# Side-chain replacements in a minibinder against archaeal Sjögren's syndrome/scleroderma autoantigen 1

The starting design is a helical minibinder of 94 residues that meets its target, Sjögren's syndrome/scleroderma autoantigen 1 from Archaea, in two regions. Its first helix lies along the helices of the target's C-terminal half, while its third and fourth helices sit mainly against the N-terminal helix and nearby loops.

Target sequence: MREENIRKMSNALLSGATMLAESCPKCNAPLFRFPDGSIKCVACGWVPEGKTEKERNLGKGKGDYPLIYNSLRDLSYKSILKAIEVAQKSDDINLALQLIDRSLSILLKLKELGEL

Starting binder: SPDIDARALLVNQEFAENLLDYLIAKKKGGKPKPSPEEIKERFIRDIEEVLEEEPESLRERFRKLIARMTGASAATLALVQQVFGEAYEQLREQ

Structure prediction before any mutation:
Amino acid sequence: MREENIRKMSNALLSGATMLAESCPKCNAPLFRFPDGSIKCVACGWVPEGKTEKERNLGKGKGDYPLIYNSLRDLSYKSILKAIEVAQKSDDINLALQLIDRSLSILLKLKELGEL
Amino acid sequence: SPDIDARALLVNQEFAENLLDYLIAKKKGGKPKPSPEEIKERFIRDIEEVLEEEPESLRERFRKLIARMTGASAATLALVQQVFGEAYEQLREQ
Repeated sequence: MREENIRKMSNALLSGATMLAESCPKCNAPLFRFPDGSIKCVACGWVPEGKTEKERNLGKGKGDYPLIYNSLRDLSYKSILKAIEVAQKSDDINLALQLIDRSLSILLKLKELGEL
Repeated sequence: SPDIDARALLVNQEFAENLLDYLIAKKKGGKPKPSPEEIKERFIRDIEEVLEEEPESLRERFRKLIARMTGASAATLALVQQVFGEAYEQLREQ
């Protein structure tokens, strides 16, 4: 579970940083550009030195984030836990069933991709 | 409140389903049913609807946050929704 890294990325956004399409070469987390113009990885602390054209061009391209499937699995588990809370505390059974149904749908689609 | 959090989770789940349908279609060589742009636009619209009853100052902060994420690829949007959920929770604690 990478909850600490999710919190660090959320903190960056709340501080006014922009999530870039490029990922950190050390840990593959998305890079952020902060309001002062600096770019860094908030997960591992990597910063570009500007020694390569790739580092100088950060923020201009597109990329993939390899953490996508872990995030989708975590969403399904979090949603099941929320459904239990909703059923217990608010007695909104329809909302709880919607959360469960969509969690199962997501898990089945992940299985179809071989990522469960 | 659990209602708002649960509604945001439902929006996140629908986005995840659309993204997974897109990825499945690409893997099987079919045409992606919702395009990455359609998936992004629907997600943004649905989150704005969940937030309609929040105070205007909180809604404006979320609009700025969403704008900082809208350049991402479809693959990054799944991570974006998790990071968005954490950011929303932190803002409510303030």

All structures and binding effects described here are computed, not measured. Each mutant carries one replacement and is compared with the parent sequence, meaning the best design up to that point.

## Along the first helix

The mutant L20Y replaces a binder leucine that nestles among the target's Leu72, Ile106, Lys109 and Leu110. Its predicted affinity is far lower than that of the parent sequence. The tyrosine keeps only the Lys109 contact, and the binder's Ala16 and Ile24 lose contacts too. A rigid ring is probably too bulky for this recess.

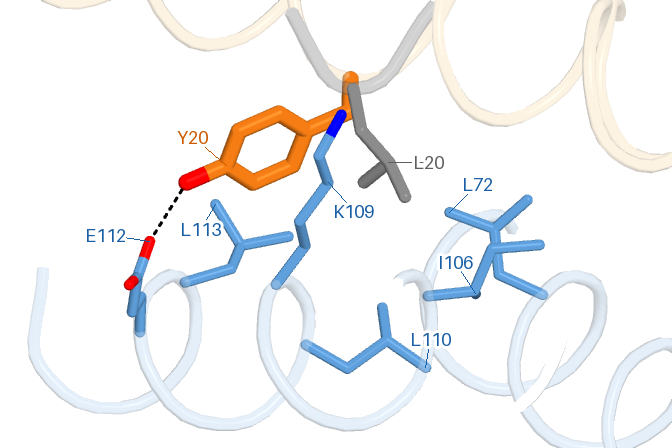
L20Y near the target's Leu72, Ile106, Lys109 and Leu110, with the old side chain gray, the new one orange and target residues blue. Dashes in these pictures mark polar contacts in a single prediction; some don't hold up in repeat predictions, and the text doesn't count them.

Next door, L19F changes a leucine that rests against the target's Ile68. In this mutant, the modelled bond with the target is much weaker. No reliable placement of the binder emerges, so the cause is uncertain, although phenylalanine is just as hydrophobic and shape is the likelier problem.

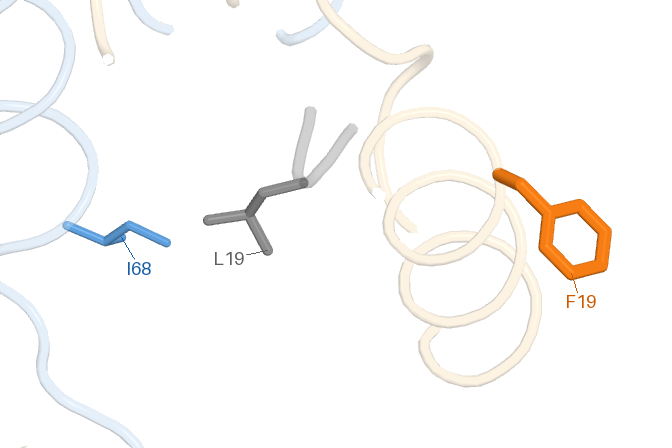
L19F overlaid on the parent's pose, beside the target's Ile68.

Farther along, the binder's Lys27 leans on the target's Leu113. The replacement K27L is predicted to disfavor binding strongly. The binder settles into a different pose, in which the leucine only grazes Leu113. Pairing two leucines looks attractive, but the longer lysine may reach this partner more easily.

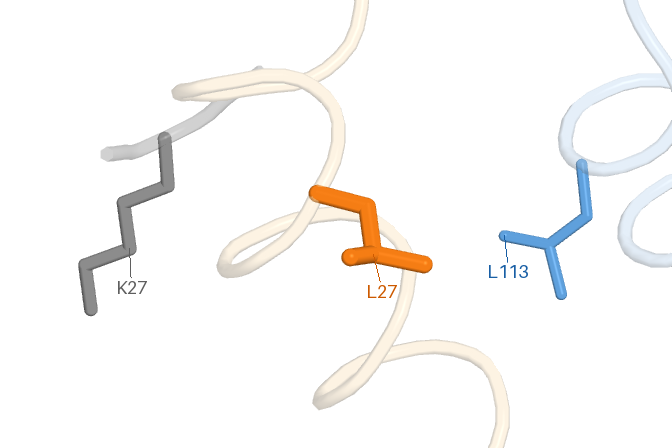
K27L and the target's Leu113, with the old binder overlaid on the new pose.

Near the start of the helix, D5Q replaces an aspartate in marginal contact with the target's Lys82. Scoring it suggests essentially unchanged binding. The glutamine forms a hydrogen bond to Lys82, while the binder's Leu9 loses the target's Lys78. These changes may cancel, and the parent sequence keeps its aspartate.

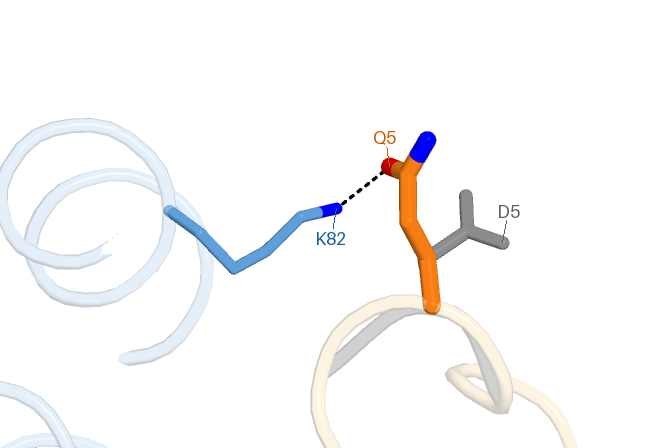
D5Q beside the target's Lys82.

The binder's Asp21 lies against the target's Lys109 and forms a salt bridge with it. For D21Y, the computed affinity is far lower. The model yields no trustworthy pose, but tyrosine cannot supply the negative charge that pairs with this lysine, which is a plausible cause.

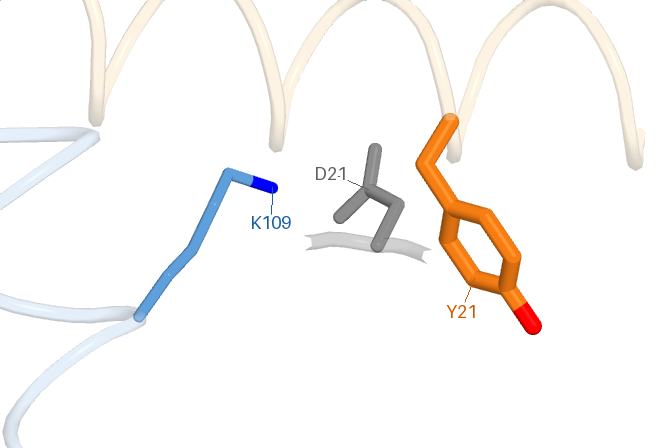
D21Y overlaid on the parent's pose, beside the target's Lys109.

L9E replaces a leucine that touches the target's Lys78 and Lys82. The mutant is predicted to hold the target more strongly than the parent sequence does. The glutamate hydrogen-bonds to the target's Ser79 and contacts Lys82, Ala83 and Leu99. Elsewhere, the binder's Leu19 and Leu23 gain contact with the target's Leu72, while a few contacts disappear, including the bond from the binder's Gln13 to Ser79. An acid probably suits this spot, which offers a hydroxyl partner among positive charges. L9E is carried forward into the parent sequence.

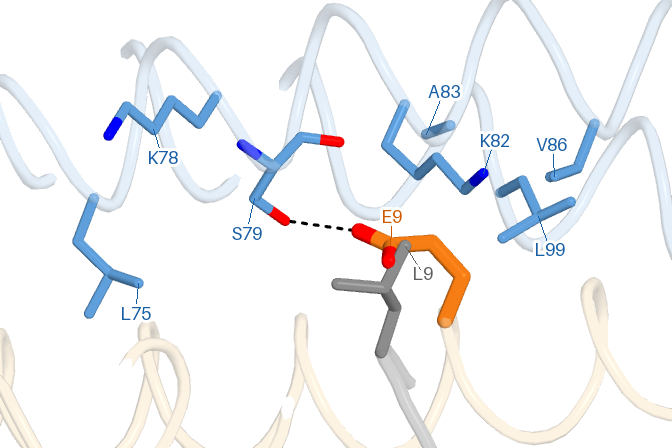
L9E among the target's Lys78, Ser79, Lys82, Ala83 and Leu99.

## The fourth helix

The binder's Val83 fits against the target's Ile6, Met9, Leu13 and Met19, with a backbone hydrogen bond to Ser10. V83L disfavors binding in the prediction. Leucine retains most of these contacts but loses Met19, and the binder's Leu79 parts from the target's Met9. Despite some gains elsewhere, the longer side chain seems to disturb a close fit.

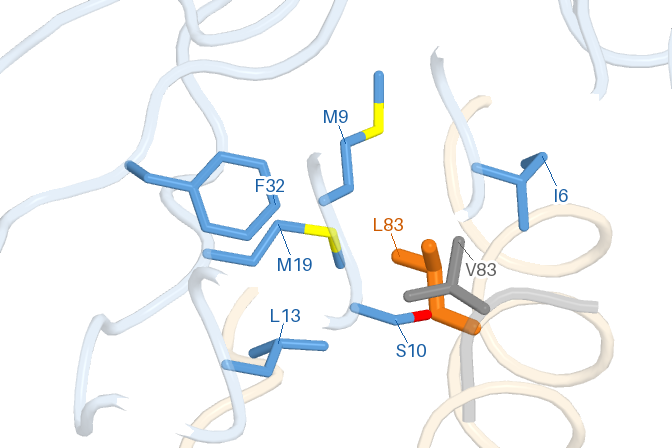
V83L with the target's Ile6, Met9, Ser10, Leu13 and Met19.

A75F enlarges a binder alanine that only brushes the target's Ser23, Asn28, Gly61 and Ile68. Scoring the mutant suggests about the same binding as before. The ring lies against the target's Tyr65 and Ile68, but the binder's Thr76 loses the target's Pro30. There appears to be room for a large side chain, with no net reward, so alanine stays.

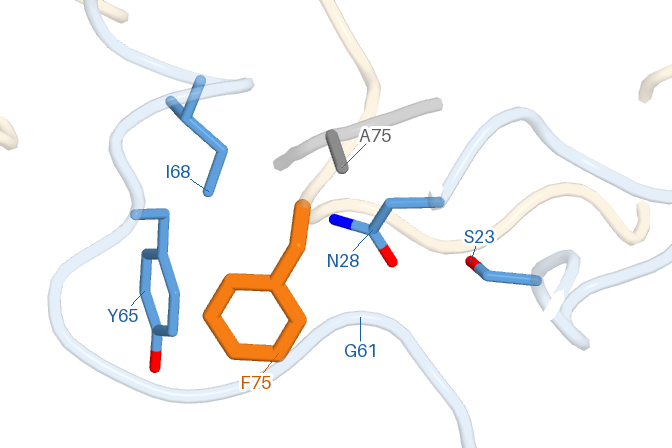
A75F near the target's Ser23, Asn28, Tyr65 and Ile68.

## Side chains of the first and third helices

The binder's Gln13 hydrogen-bonds to the target's Ser103 and the backbone of Leu99, and also touches Arg102 and Ile106. With Q13H, predicted affinity is lower. Histidine keeps the Ser103 bond but not the one to Leu99, and the binder's Glu17 loses its bond to the target's Ser105. A flexible amide probably serves two partners more easily than a ring can.

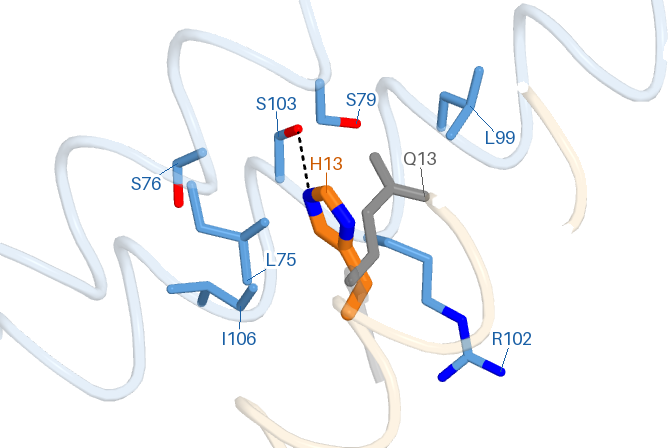
Q13H among the target's Ser79, Leu99, Arg102, Ser103 and Ile106.

In the third helix, L65V shortens a leucine that contacts the target's Leu13 and Leu14. The computed bond with the target is weaker than in the parent sequence. Valine scarcely reaches either leucine, and the backbone hydrogen bond from the binder's Val83 to the target's Ser10 is lost. This hydrophobic contact seems to need the extra carbon.

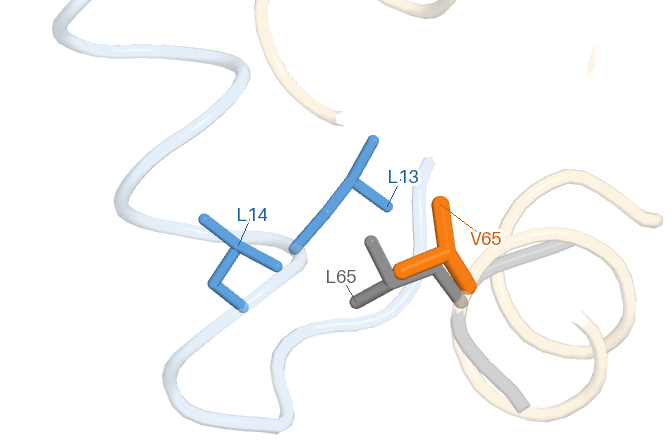
L65V facing the target's Leu13 and Leu14.

Back in the first helix, Ala6 sits against the target's Leu95. A6F is predicted to disfavor binding, even though the ring touches the target's Val86 and Leu99 as well as Leu95. The binder's Gln82 loses a hydrogen bond to the target's Lys78, but the contacts do not clearly explain the result.

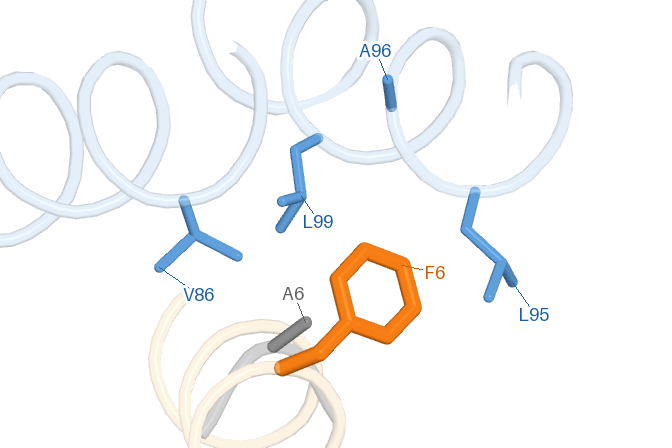
A6F near the target's Val86, Leu95 and Leu99.

The binder's Arg68 hydrogen-bonds to the target's backbone at Leu13, Gly16 and Ala17, lies against Thr18, and shares a backbone-to-backbone bond with Met19. Scoring R68M suggests much poorer binding. Methionine makes only glancing contact with the target's Leu13 and Met19, and those hydrogen bonds vanish. Backbone carbonyls at the end of a helix welcome donors, which arginine probably provides here and methionine lacks.

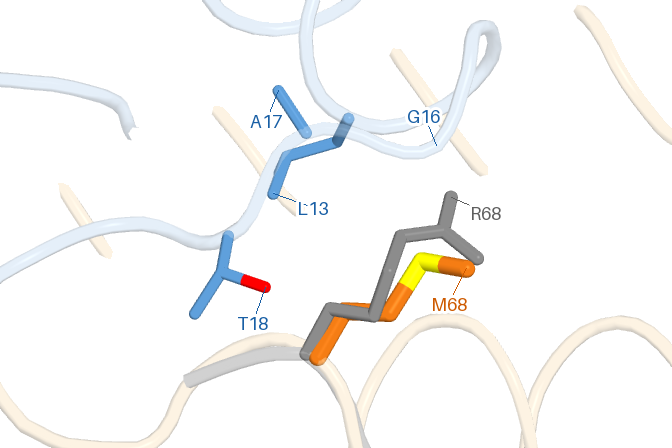
R68M beside the target's Leu13, Gly16, Ala17 and Thr18.

## Around the target's loops

L79Y replaces a fourth-helix leucine that contacts the target's Met1, Met9 and Pro30. Its predicted affinity is higher than that of the parent sequence. Tyrosine keeps Met9 and Pro30 and adds Ile6 and Ala29, while giving up Met1. The broad ring likely fills the space between the target's N-terminal helix and this loop more fully. L79Y joins L9E in the parent sequence.

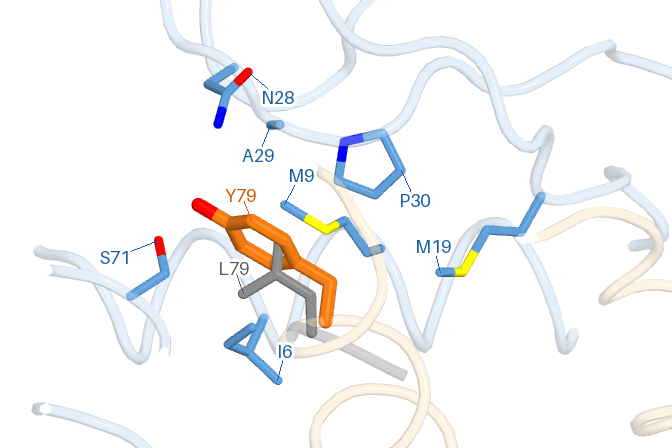
L79Y among the target's Ile6, Met9, Ala29 and Pro30.

In this parent, the binder's Ala75 rests on the target's Ile68. In the A75K mutant, the bond with the target is predicted to be far weaker. Lysine reaches the target's Ser23, Tyr65 and Ile68 and hydrogen-bonds to Asn28, while the binder's Leu23 shifts from the target's Ile68 to Leu67. Phenylalanine was tolerated in the earlier parent, so size alone is an unlikely cause. Confining a charge beside hydrophobic residues may cost more than one hydrogen bond repays.

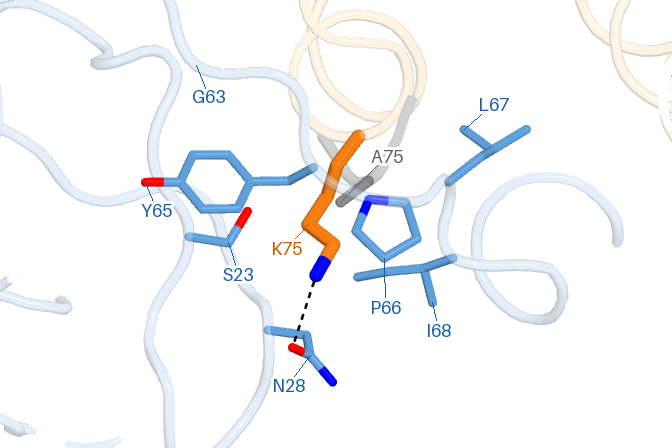
A75K near the target's Ser23, Asn28, Tyr65 and Ile68.

R68I returns to the binder's arginine, which now bonds to the target's backbone at Leu13, Ala17 and Met19 and touches Gly16 and Thr18. The replacement strongly disfavors binding in the model. Isoleucine hardly meets the target, and the binder's Thr70 also loses its backbone bond with the target's Met19. As with methionine, the likely reason is that a nonpolar side chain cannot replace arginine's hydrogen bonds.

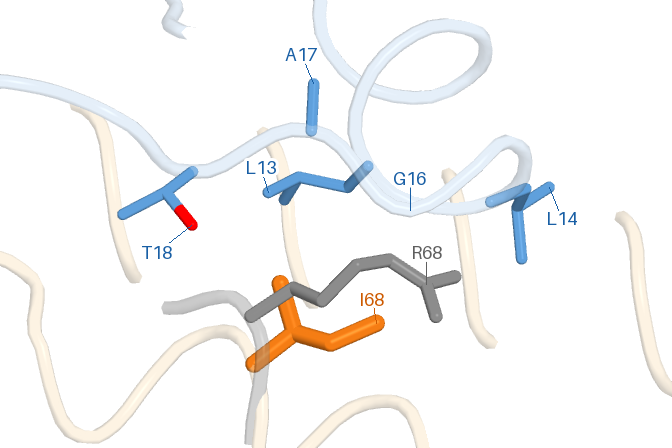
R68I beside the target's Leu13, Gly16, Ala17 and Thr18.

## The patch around the target's Leu72

L20W places tryptophan where the binder's leucine meets the target's Leu72, Ile106, Lys109 and Leu110. Scoring it suggests far poorer binding. No dependable pose is found, so there are no contacts to inspect, but the result agrees with the inference from tyrosine that large rings do not fit here.

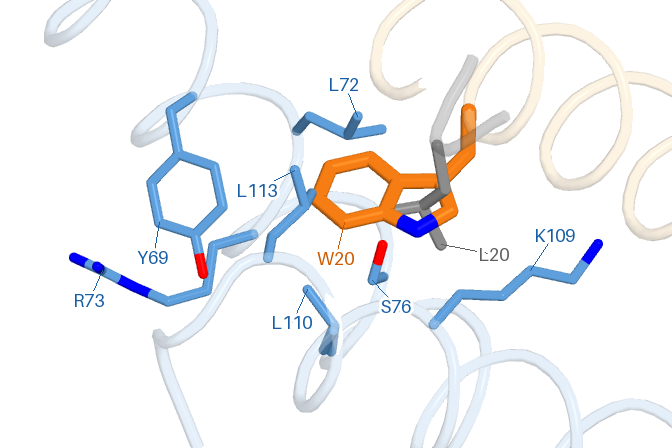
L20W overlaid on the parent's pose, near the target's Leu72, Lys109, Leu110 and Leu113.

## The whole interface

The best design overall carries L9E and L79Y. It is predicted to bind far better than the starting design, and its interface is modelled with confidence.

Final binder: SPDIDARAELVNQEFAENLLDYLIAKKKGGKPKPSPEEIKERFIRDIEEVLEEEPESLRERFRKLIARMTGASAATLAYVQQVFGEAYEQLREQ

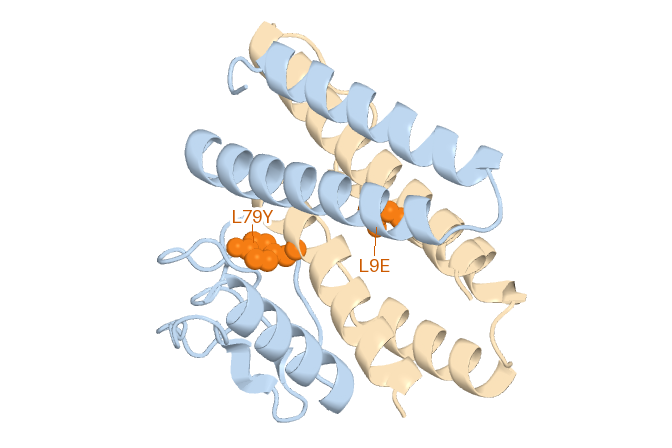
The final complex, with the target pale blue, the binder pale orange and the side chains that differ from the start shown as orange spheres.

Along the binder's first helix, the predictions favor aliphatic side chains alongside well-matched polar ones. Leu20 fits the hydrophobic recess around the target's Leu72 and Ile106, supported by Leu19. Glu9 supplies a hydrogen bond to the target's Ser79, Gln13 bonds to its Ser103 and Leu99 backbone, and Asp21 pairs with its Lys109. The binder's Glu17 and Lys28 also form salt bridges, with the target's Arg102 and Glu112, though neither position was varied.

Against the target's N-terminal region, the predictions favor arginine at binder position 68 to bond with the backbone, a full-length leucine at 65, a compact valine at 83 and a tyrosine ring at 79. Positions 5 and 75 tolerate glutamine and phenylalanine, respectively, without gain.

The changes to avoid in these models are aromatic rings at binder positions 6, 13, 19, 20 and 21, nonpolar replacements for Arg68, leucine for Lys27, and lysine at 75. Extra contacts alone do not improve predicted binding, and each side chain has to suit both the space and the chemistry that the target offers.